# Changing a helical minibinder against Bgt_avrF2_1

The starting design is an 82-residue minibinder that lays two helices against Bgt_avrF2_1, a protein from the powdery mildew fungus Blumeria graminis.

Target sequence: MKIFSVVSLTAILSHLTPSIEAVSSNYKCDRLVLGGDIIDRQIEKTFPIYQGNVHPGYEPHHVFSTVNFFVYYNFGKGTILFSKKTLFPTNLSRVYQVQFAVEFSVQKKPLSVKVKFNENEYTCEPTTEEADVHQGMT

Starting design: HHSDEDEQKLQLRLIAAKMDELLAAYAKVLTAYRAAVRRIERAGEDNASDAAIDRVRRYRRMLNSIRRKMEIVKLLRELVLQ

Predicted structure:
Amino acid sequence: MKIFSVVSLTAILSHLTPSIEAVSSNYKCDRLVLGGDIIDRQIEKTFPIYQGNVHPGYEPHHVFSTVNFFVYYNFGKGTILFSKKTLFPTNLSRVYQVQFAVEFSVQKKPLSVKVKFNENEYTCEPTTEEADVHQGMT
Amino acid sequence: HHSDEDEQKLQLRLIAAKMDELLAAYAKVLTAYRAAVRRIERAGEDNASDAAIDRVRRYRRMLNSIRRKMEIVKLLRELVLQ
């Protein structure tokens, strides 16, 4: 027995599209991988501050706001970051403060991720690699 | 002449395509979920932040949502084949 027309089936199937926009990718910044969970948390923390600026003219590719934050990492001896070998003054591991800037849309999606190092900015790229373990963030 | 069987074939192709879409999304979210769980395990459960725990819960809810949609697609296939 015929239950559906093709038109009706297509309409039903359109409601079964998965929602994946709530999961931010990790971002690779040279050899450092910033977790998408950190990005999501920082956007969620910042979005309410600017919520009053939301209007219908914002499109998915428009930068709604930017969040700047620090993440602390414990780097081992001889770690290479940003195409430079990071030299530690002794054999001791050190906690480093790394600064990131994320531009995001009204849908709370990252549009660009940059890392700031030695007064330079480097663009990070989406990755499937596992994020590095951090020691905290601001 | 070819209407009922050709239409059923088209319906089954549309259903299969939706299932493939859901499976791809499930795999992507599952990969993210496993990474999030591994991060909590490395930090130790007592040291995990509230944000890390909430992210794991959010991924779990996404996986459950996709799974429910896949069950609906399976039922649609059964109805078409009836």
């Amino acid at each position: 027995m015929k239950i559906f027309s093709v038109v009706s089936l297509t309409a039903i199937l359109s409601h079964l599209t998965p929602s994946i926009e709530a999961v931010s990718s990790n971002y690779k910044c040279d050899r450092l991988v910033l977790g998408g969970d950190i990005i999501d948390r920082q956007i969620e923390k910042t979005f309410p501050i600017y919520q009053g600026n939301v209007h219908p003219g914002y499109e998915p590719h428009h930068v709604f706001s930017t969040v700047n934050f620090f993440v602390y990492y414990n780097f081992g001896k001889g770690t290479i970051l940003f195409s430079k070998k990071t030299l530690f003054p002794t054999n001791l591991s050190r906690v480093y403060q790394v600064q990131f800037a994320v531009e995001f849309s009204v849908q709370k999606k990252p549009l660009s991720v940059k890392v700031k190092f030695n007064e330079n900015e480097y663009t990070c790229e989406p990755t499937t690699e596992e994020a590095d373990v951090h020691q905290g963030m601001t | 002449h070819h209407s009922d069987e050709d239409e059923q074939k088209l319906q089954l192709r549309l259903i299969a395509a939706k299932m493939d879409e859901l499976l791809a999304a499930y795999a992507k979210v599952l990969t993210a979920y496993r990474a999030a769980v591994r991060r909590i395990e490395r930090a130790g459960e007592d040291n995990a932040s509230d944000a890390a725990i909430d992210r794991v819960r959010r991924y779990r809810r996404m996986l459950n949502s996709i799974r429910r949609k896949m069950e609906i697609v399976k039922l649609l296939r059964e109805l078409v084949l009836q």

Binder helix 1 follows the target's largely hydrophobic stretch from Lys2 to Pro18. Helix 2 shares that stretch and also reaches target Val23, Asp37 and Asp40. All structures and outcomes here are computed, with nothing measured in a lab.

Each candidate is compared with the template, the best design so far, which is initially the starting design.

## Gln11Phe and Leu76Phe

What is the binding outcome of Gln11Phe with Leu76Phe?

Prediction: A reduction. In the template, Gln11 hydrogen-bonds to the backbone of target Phe4, while Leu76 rests against target Phe4 and Ile12. The candidate cannot be placed reliably on the target. The rings may be too bulky, but neither can be blamed alone.

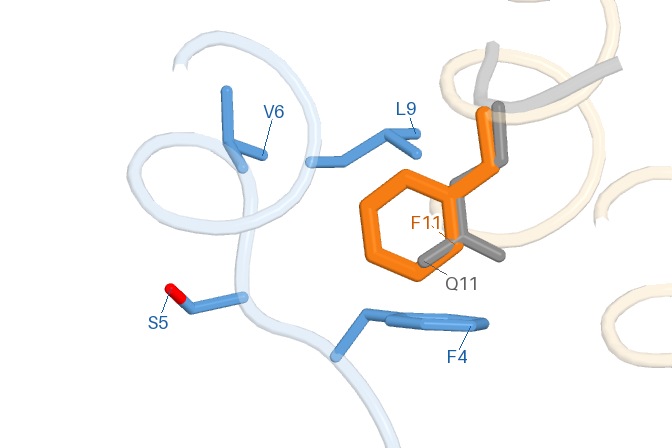
Gln11Phe near target Phe4, Ser5, Val6 and Leu9, with the old side chain gray, the new one orange and target residues blue. Only one of the repeated predictions is pictured each time, with dashes for its possible hydrogen bonds; the text goes by what most predictions agree on, which may be fewer bonds.

## Leu22Glu

If only improved binding counts, does Leu22Glu qualify?

Prediction: It doesn't; binding goes down. Leu22 in helix 1 lies against target Pro18, and glutamate leaves no convincing bound arrangement. A charge probably suits that nonpolar ring poorly.

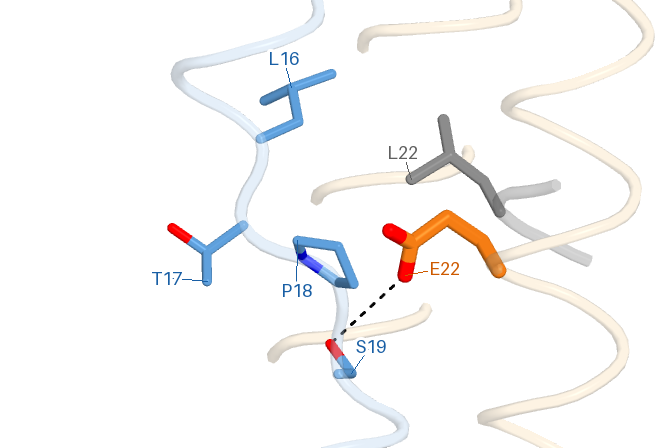
Leu22Glu near target Leu16, Thr17, Pro18 and Ser19.

## Gln11Met

Is Gln11Met a stronger or weaker binder than the template?

Prediction: Neither, about on par. Methionine loses the hydrogen bond to target Phe4 but touches target Val6 as well as Leu9, perhaps an even trade.

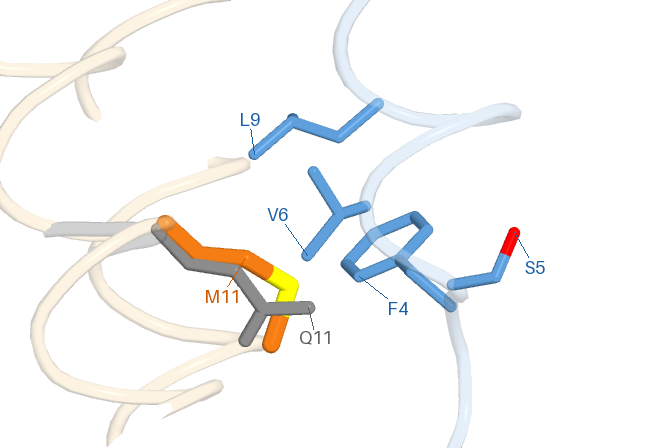
Gln11Met near target Phe4, Ser5, Val6 and Leu9.

## Leu79Met

What does Leu79Met do to binding?

Prediction: No meaningful shift. Near the end of helix 2, the longer side chain keeps target Phe4 and adds target Ile3, without evident benefit.

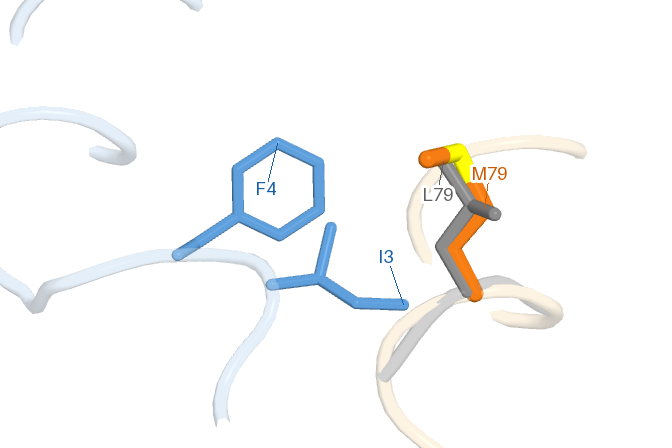
Leu79Met beside target Ile3 and Phe4.

## Ala32Val

With a budget only for better binders, does Ala32Val make the cut?

Prediction: It doesn't; binding is flat. Valine reaches from helix 1 to target Val23, where alanine has no lasting contact, but the added surface may be too small to matter.

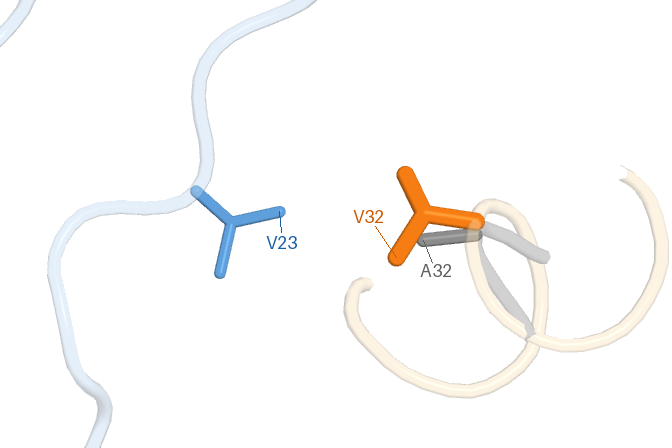
Ala32Val beside target Val23.

## Tyr59Trp

Does Tyr59Trp bind more or less strongly than the template?

Prediction: About equally. Either aromatic side chain on helix 2 covers target Val23, and the larger one finds no new partner.

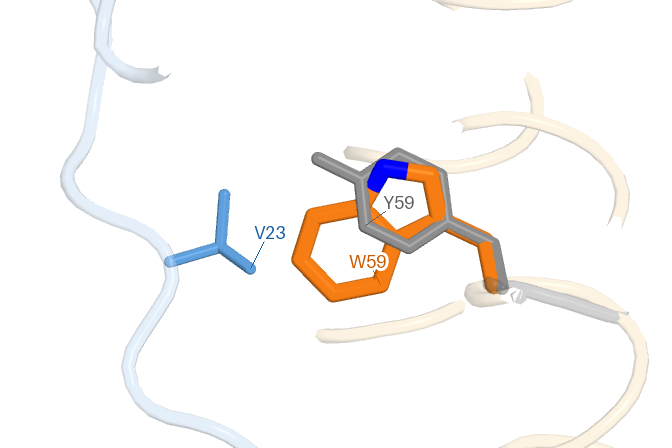
Tyr59Trp beside target Val23.

## Lys18Leu and Lys69Asn

How does binding respond to Lys18Leu with Lys69Asn?

Prediction: No real shift. Leu18 stays against target Leu13 and Leu16 but cannot make lysine's hydrogen bonds. Asn69 bonds to the target backbone at Leu16 instead of Thr17. A new contact between binder Ile15 and target Leu13 may offset some loss.

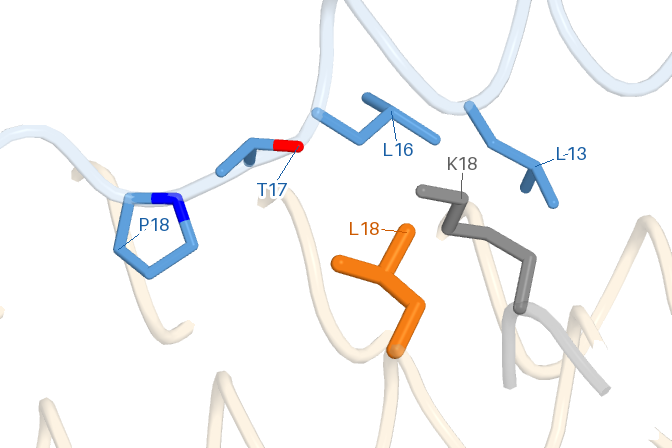
Lys18Leu near target Leu13, Leu16, Thr17 and Pro18.

## Leu10Gln

Does Leu10Gln qualify as an improvement?

Prediction: It doesn't; binding is level. On helix 1, glutamine leans on target Val6 as leucine does, suggesting that this position tolerates a polar tip.

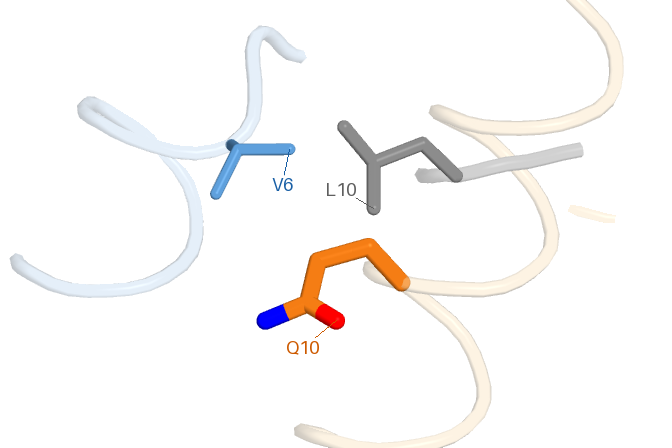
Leu10Gln beside target Val6.

## Lys28Pro and Arg38Thr

Is the candidate with Lys28Pro and Arg38Thr stronger or weaker?

Prediction: Neither. Lys28 only grazes target Ile20, and proline loses that touch. Position 38 has no steady partner either way. Proline can strain a helix, though no penalty shows here.

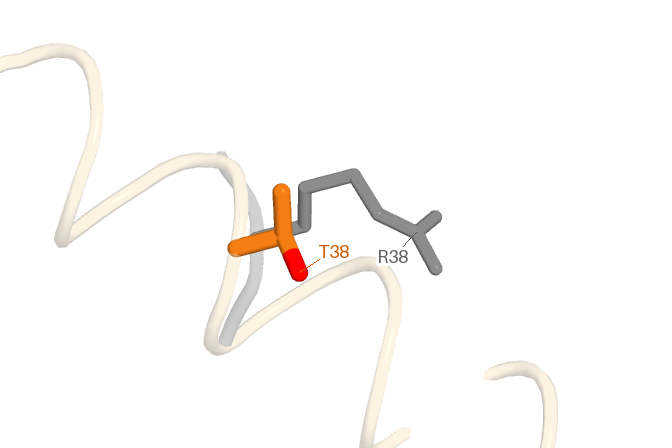
Arg38Thr, with no target residue close enough to draw.

## Thr31Lys and Arg55Glu

What is the outcome of Thr31Lys with Arg55Glu?

Prediction: No meaningful shift in binding. Lys31 just brushes target Thr128. Position 55 still lies against target Asp37, now pairing like charges. The contacts do not explain why this is tolerated.

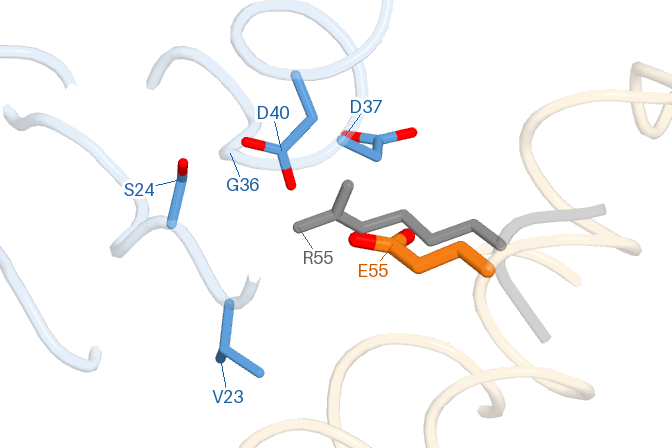
Arg55Glu near target Val23, Ser24, Gly36, Asp37 and Asp40.

## Glu21Asp and Ala32Arg

If only gains are worth keeping, does Glu21Asp with Ala32Arg qualify?

Prediction: It doesn't; binding is flat. The shorter Asp21 scarcely reaches target Pro18, Arg32 skims target Ile20 and Val23, and binder Tyr59 loses target Val23. These contacts may contribute little in this template.

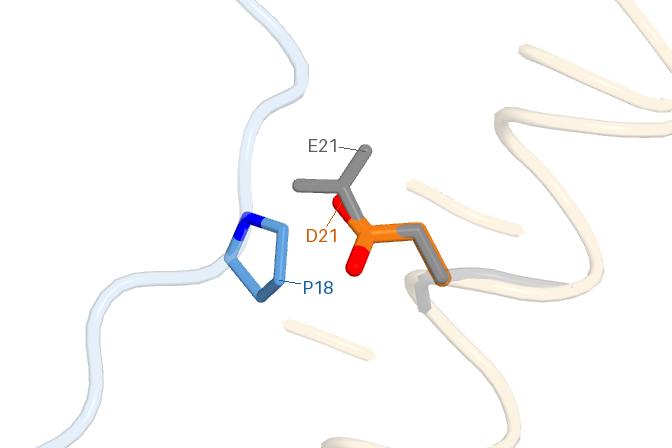
Glu21Asp beside target Pro18.

## Ala35Arg and Arg58Lys

Do Ala35Arg and Arg58Lys strengthen or weaken binding?

Prediction: Neither. Lys58 gives up arginine's salt bridge to target Asp40 and its hydrogen bond to the backbone of target Ala22. Position 35 remains without a steady partner, so nothing visibly compensates.

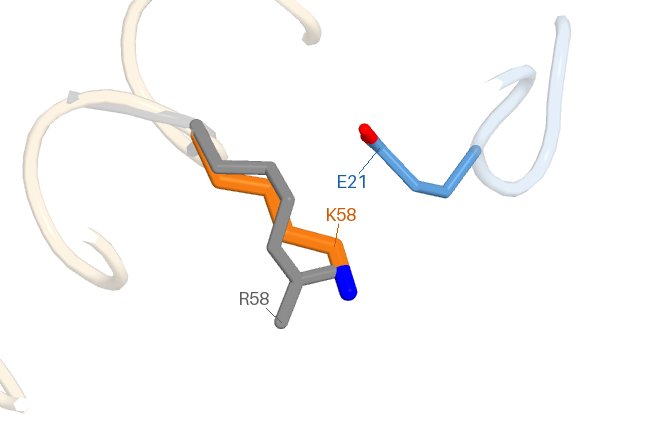
Arg58Lys near target Glu21.

## Arg58Lys and Ser65Asp

What happens to binding with Arg58Lys and Ser65Asp?

Prediction: An improvement. On helix 2, Lys58 retains only a light touch on target Ala22, and Asp65 newly brushes target Ser19. Elsewhere, binder Lys28 gains target Val23. These modest contacts do not clearly explain the gain, and neither change is tested alone. Both enter the template.

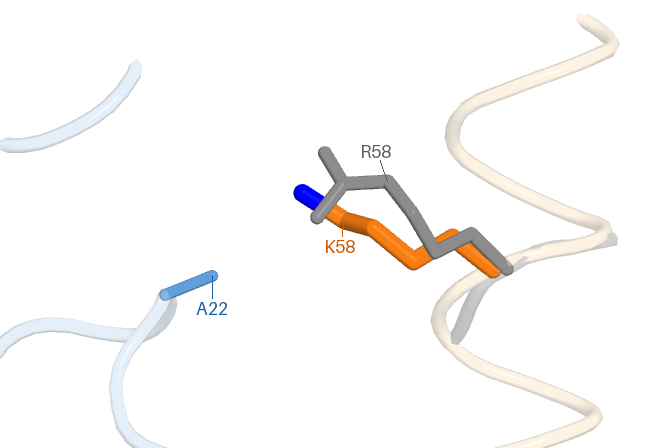
Arg58Lys near target Ala22.

## Arg67Gly

Does Arg67Gly earn a place by improving binding?

Prediction: It doesn't; binding holds steady. This helix 2 position has no persistent target contact with or without its side chain.

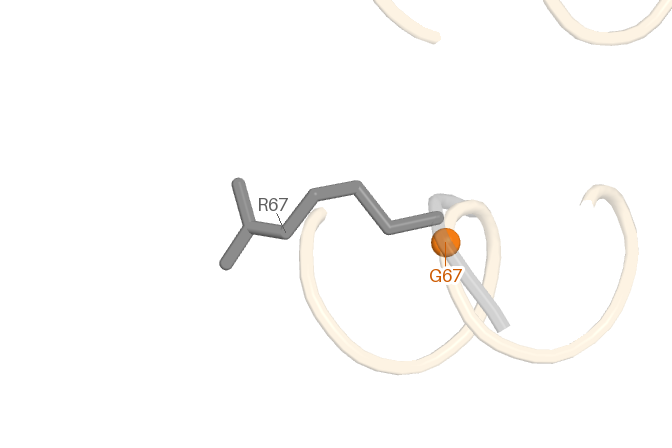
Arg67Gly, with no target residue near enough to show.

## Gln11Tyr and Arg39Asp

Is Gln11Tyr with Arg39Asp stronger or weaker than the template?

Prediction: About on par. Tyr11 keeps the hydrogen bond to target Phe4 and spreads over target Phe4, Ser5, Val6 and Leu9. Asp39 turns a like-charge encounter with target Arg41 into a salt bridge. However, binder Glu7 and Leu10 stop resting on target Val6, which may cancel any gain.

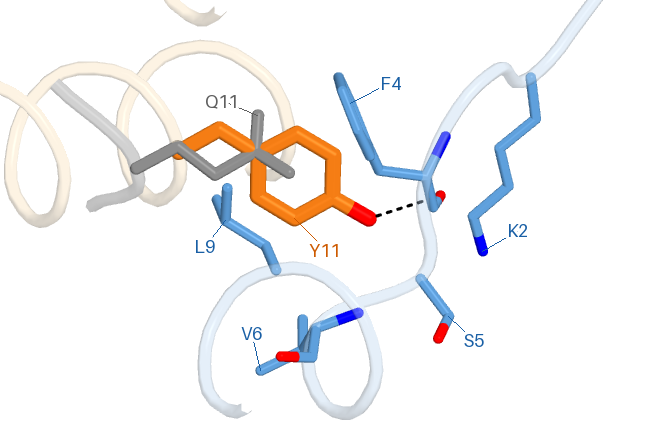
Gln11Tyr near target Lys2, Phe4, Ser5, Val6 and Leu9.

## Glu45Pro

What is the binding outcome of Glu45Pro?

Prediction: No meaningful shift. The position lies in the binder's loop, where proline is often easier to accommodate, and neither residue steadily engages the target.

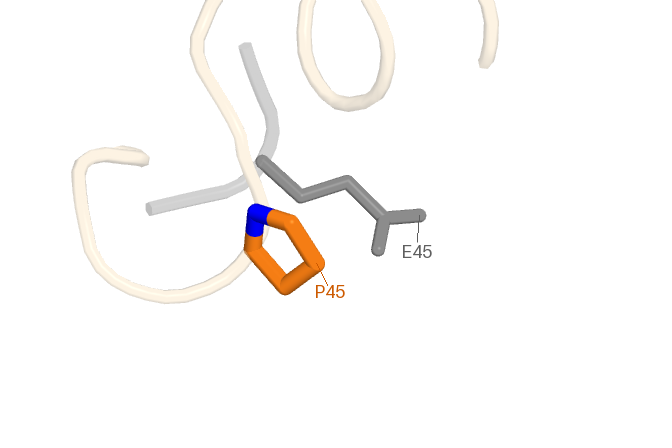
Glu45Pro, with no target residue close enough to draw.

## Lys28Glu

With a budget only for better binders, does Lys28Glu qualify?

Prediction: It qualifies; binding goes up sharply. In the current template, Lys28 lies against target Ile20, Val23, Ser24 and Ser25, whereas glutamate has no steady partner. Binder Ala25 and Met62 each lose a contact too, but salt bridges appear from binder Arg39 to target Glu130 and from binder Asp50 to target Arg41. The change may let the two proteins settle into a better fit. Glu28 joins the template.

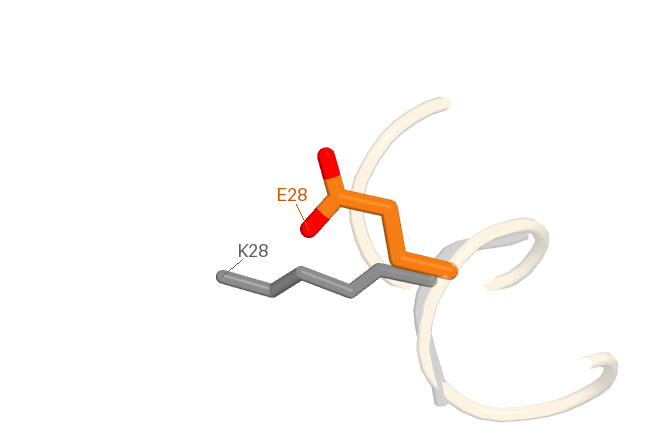
Lys28Glu, with no target residue near enough to show.

## Arg55Lys

Is Arg55Lys a stronger or weaker binder than the template?

Prediction: Much weaker. Arg55 now hydrogen-bonds to the target backbone at Ser24 and Gly36, rests on target Asp37 and forms a salt bridge with target Asp40. Lysine touches only target Val23, and binder Asp50, Ala51 and Lys69 each lose a contact. Arginine's branched tip probably holds a network that charge alone cannot. The starting design lacks that network, which may be why it tolerates glutamate here. Arg55 stays.

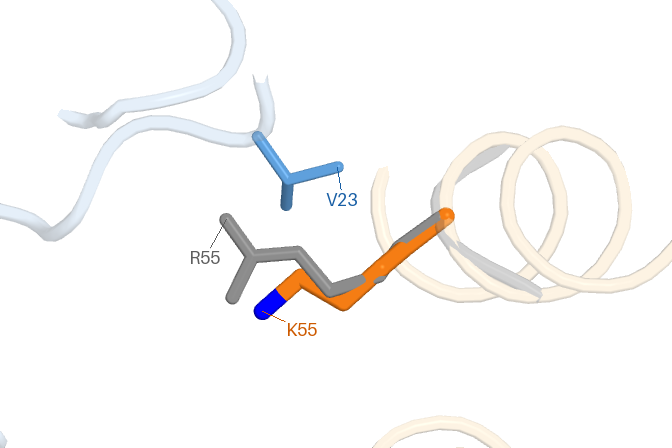
Arg55Lys beside target Val23.

## Gln11Met and Lys69Asn

How does binding respond to Gln11Met with Lys69Asn?

Prediction: A large reduction. Met11 again trades the hydrogen bond to target Phe4 for contact with target Val6. Asn69 replaces bonds to target Thr17 and Ser19 with one to target Leu16, and binder Arg39 and Asp50 lose their salt bridges. Both changes appear in neutral candidates on the starting design, so the cost may come from their combination or from the template's altered fit. Neither is kept.

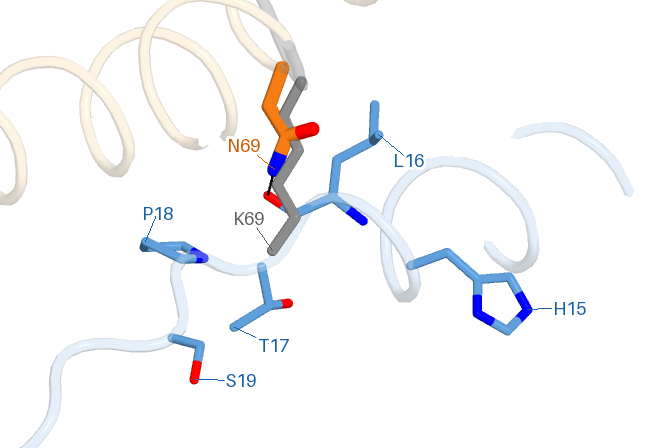
Lys69Asn near target His15, Leu16, Thr17, Pro18 and Ser19.

## The resulting design

The best design carries Lys28Glu, Arg58Lys and Ser65Asp, and is predicted to bind far better than the start, with a confidently modelled interface.

Final design: HHSDEDEQKLQLRLIAAKMDELLAAYAEVLTAYRAAVRRIERAGEDNASDAAIDRVRKYRRMLNDIRRKMEIVKLLRELVLQ

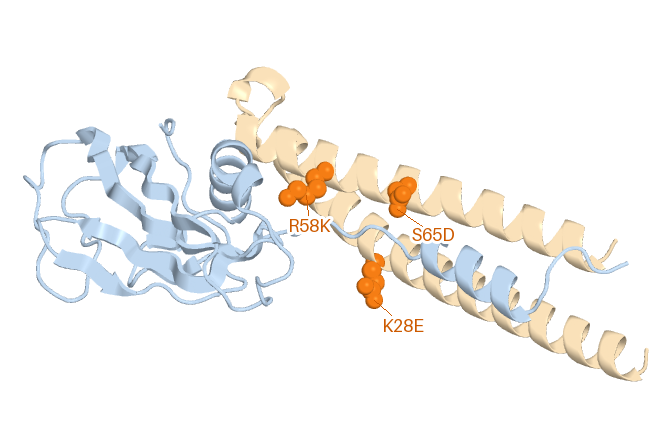
The final complex, with the target pale blue, the binder pale orange and side chains that differ from the start as orange spheres.

## What this target wants

Along the target's hydrophobic stretch, the predictions favor nonpolar side chains: binder Leu22 on target Pro18, Ile72 on target Leu16, and Leu76, Leu79 and Val80 on target Phe4. Hydrogen-bond donors at binder positions 11 and 69 engage the target backbone alongside them.

At the charged patch, they favor arginine at binder position 55, with Asp50 and Asp54 facing target Arg41, and Arg39 and Arg42 facing target Glu130. In the final model, binder Lys58 pairs with target Asp40 and binder Asp65 bonds to the backbone of target Ser19, while binder Glu28 seems to help indirectly.

The predictions argue against glutamate at binder position 22, paired phenylalanines at 11 and 76 and, in the final design, lysine at 55 or Met11 with Asn69. Simply enlarging side chains at 32, 59 or 79 brings no expected gain.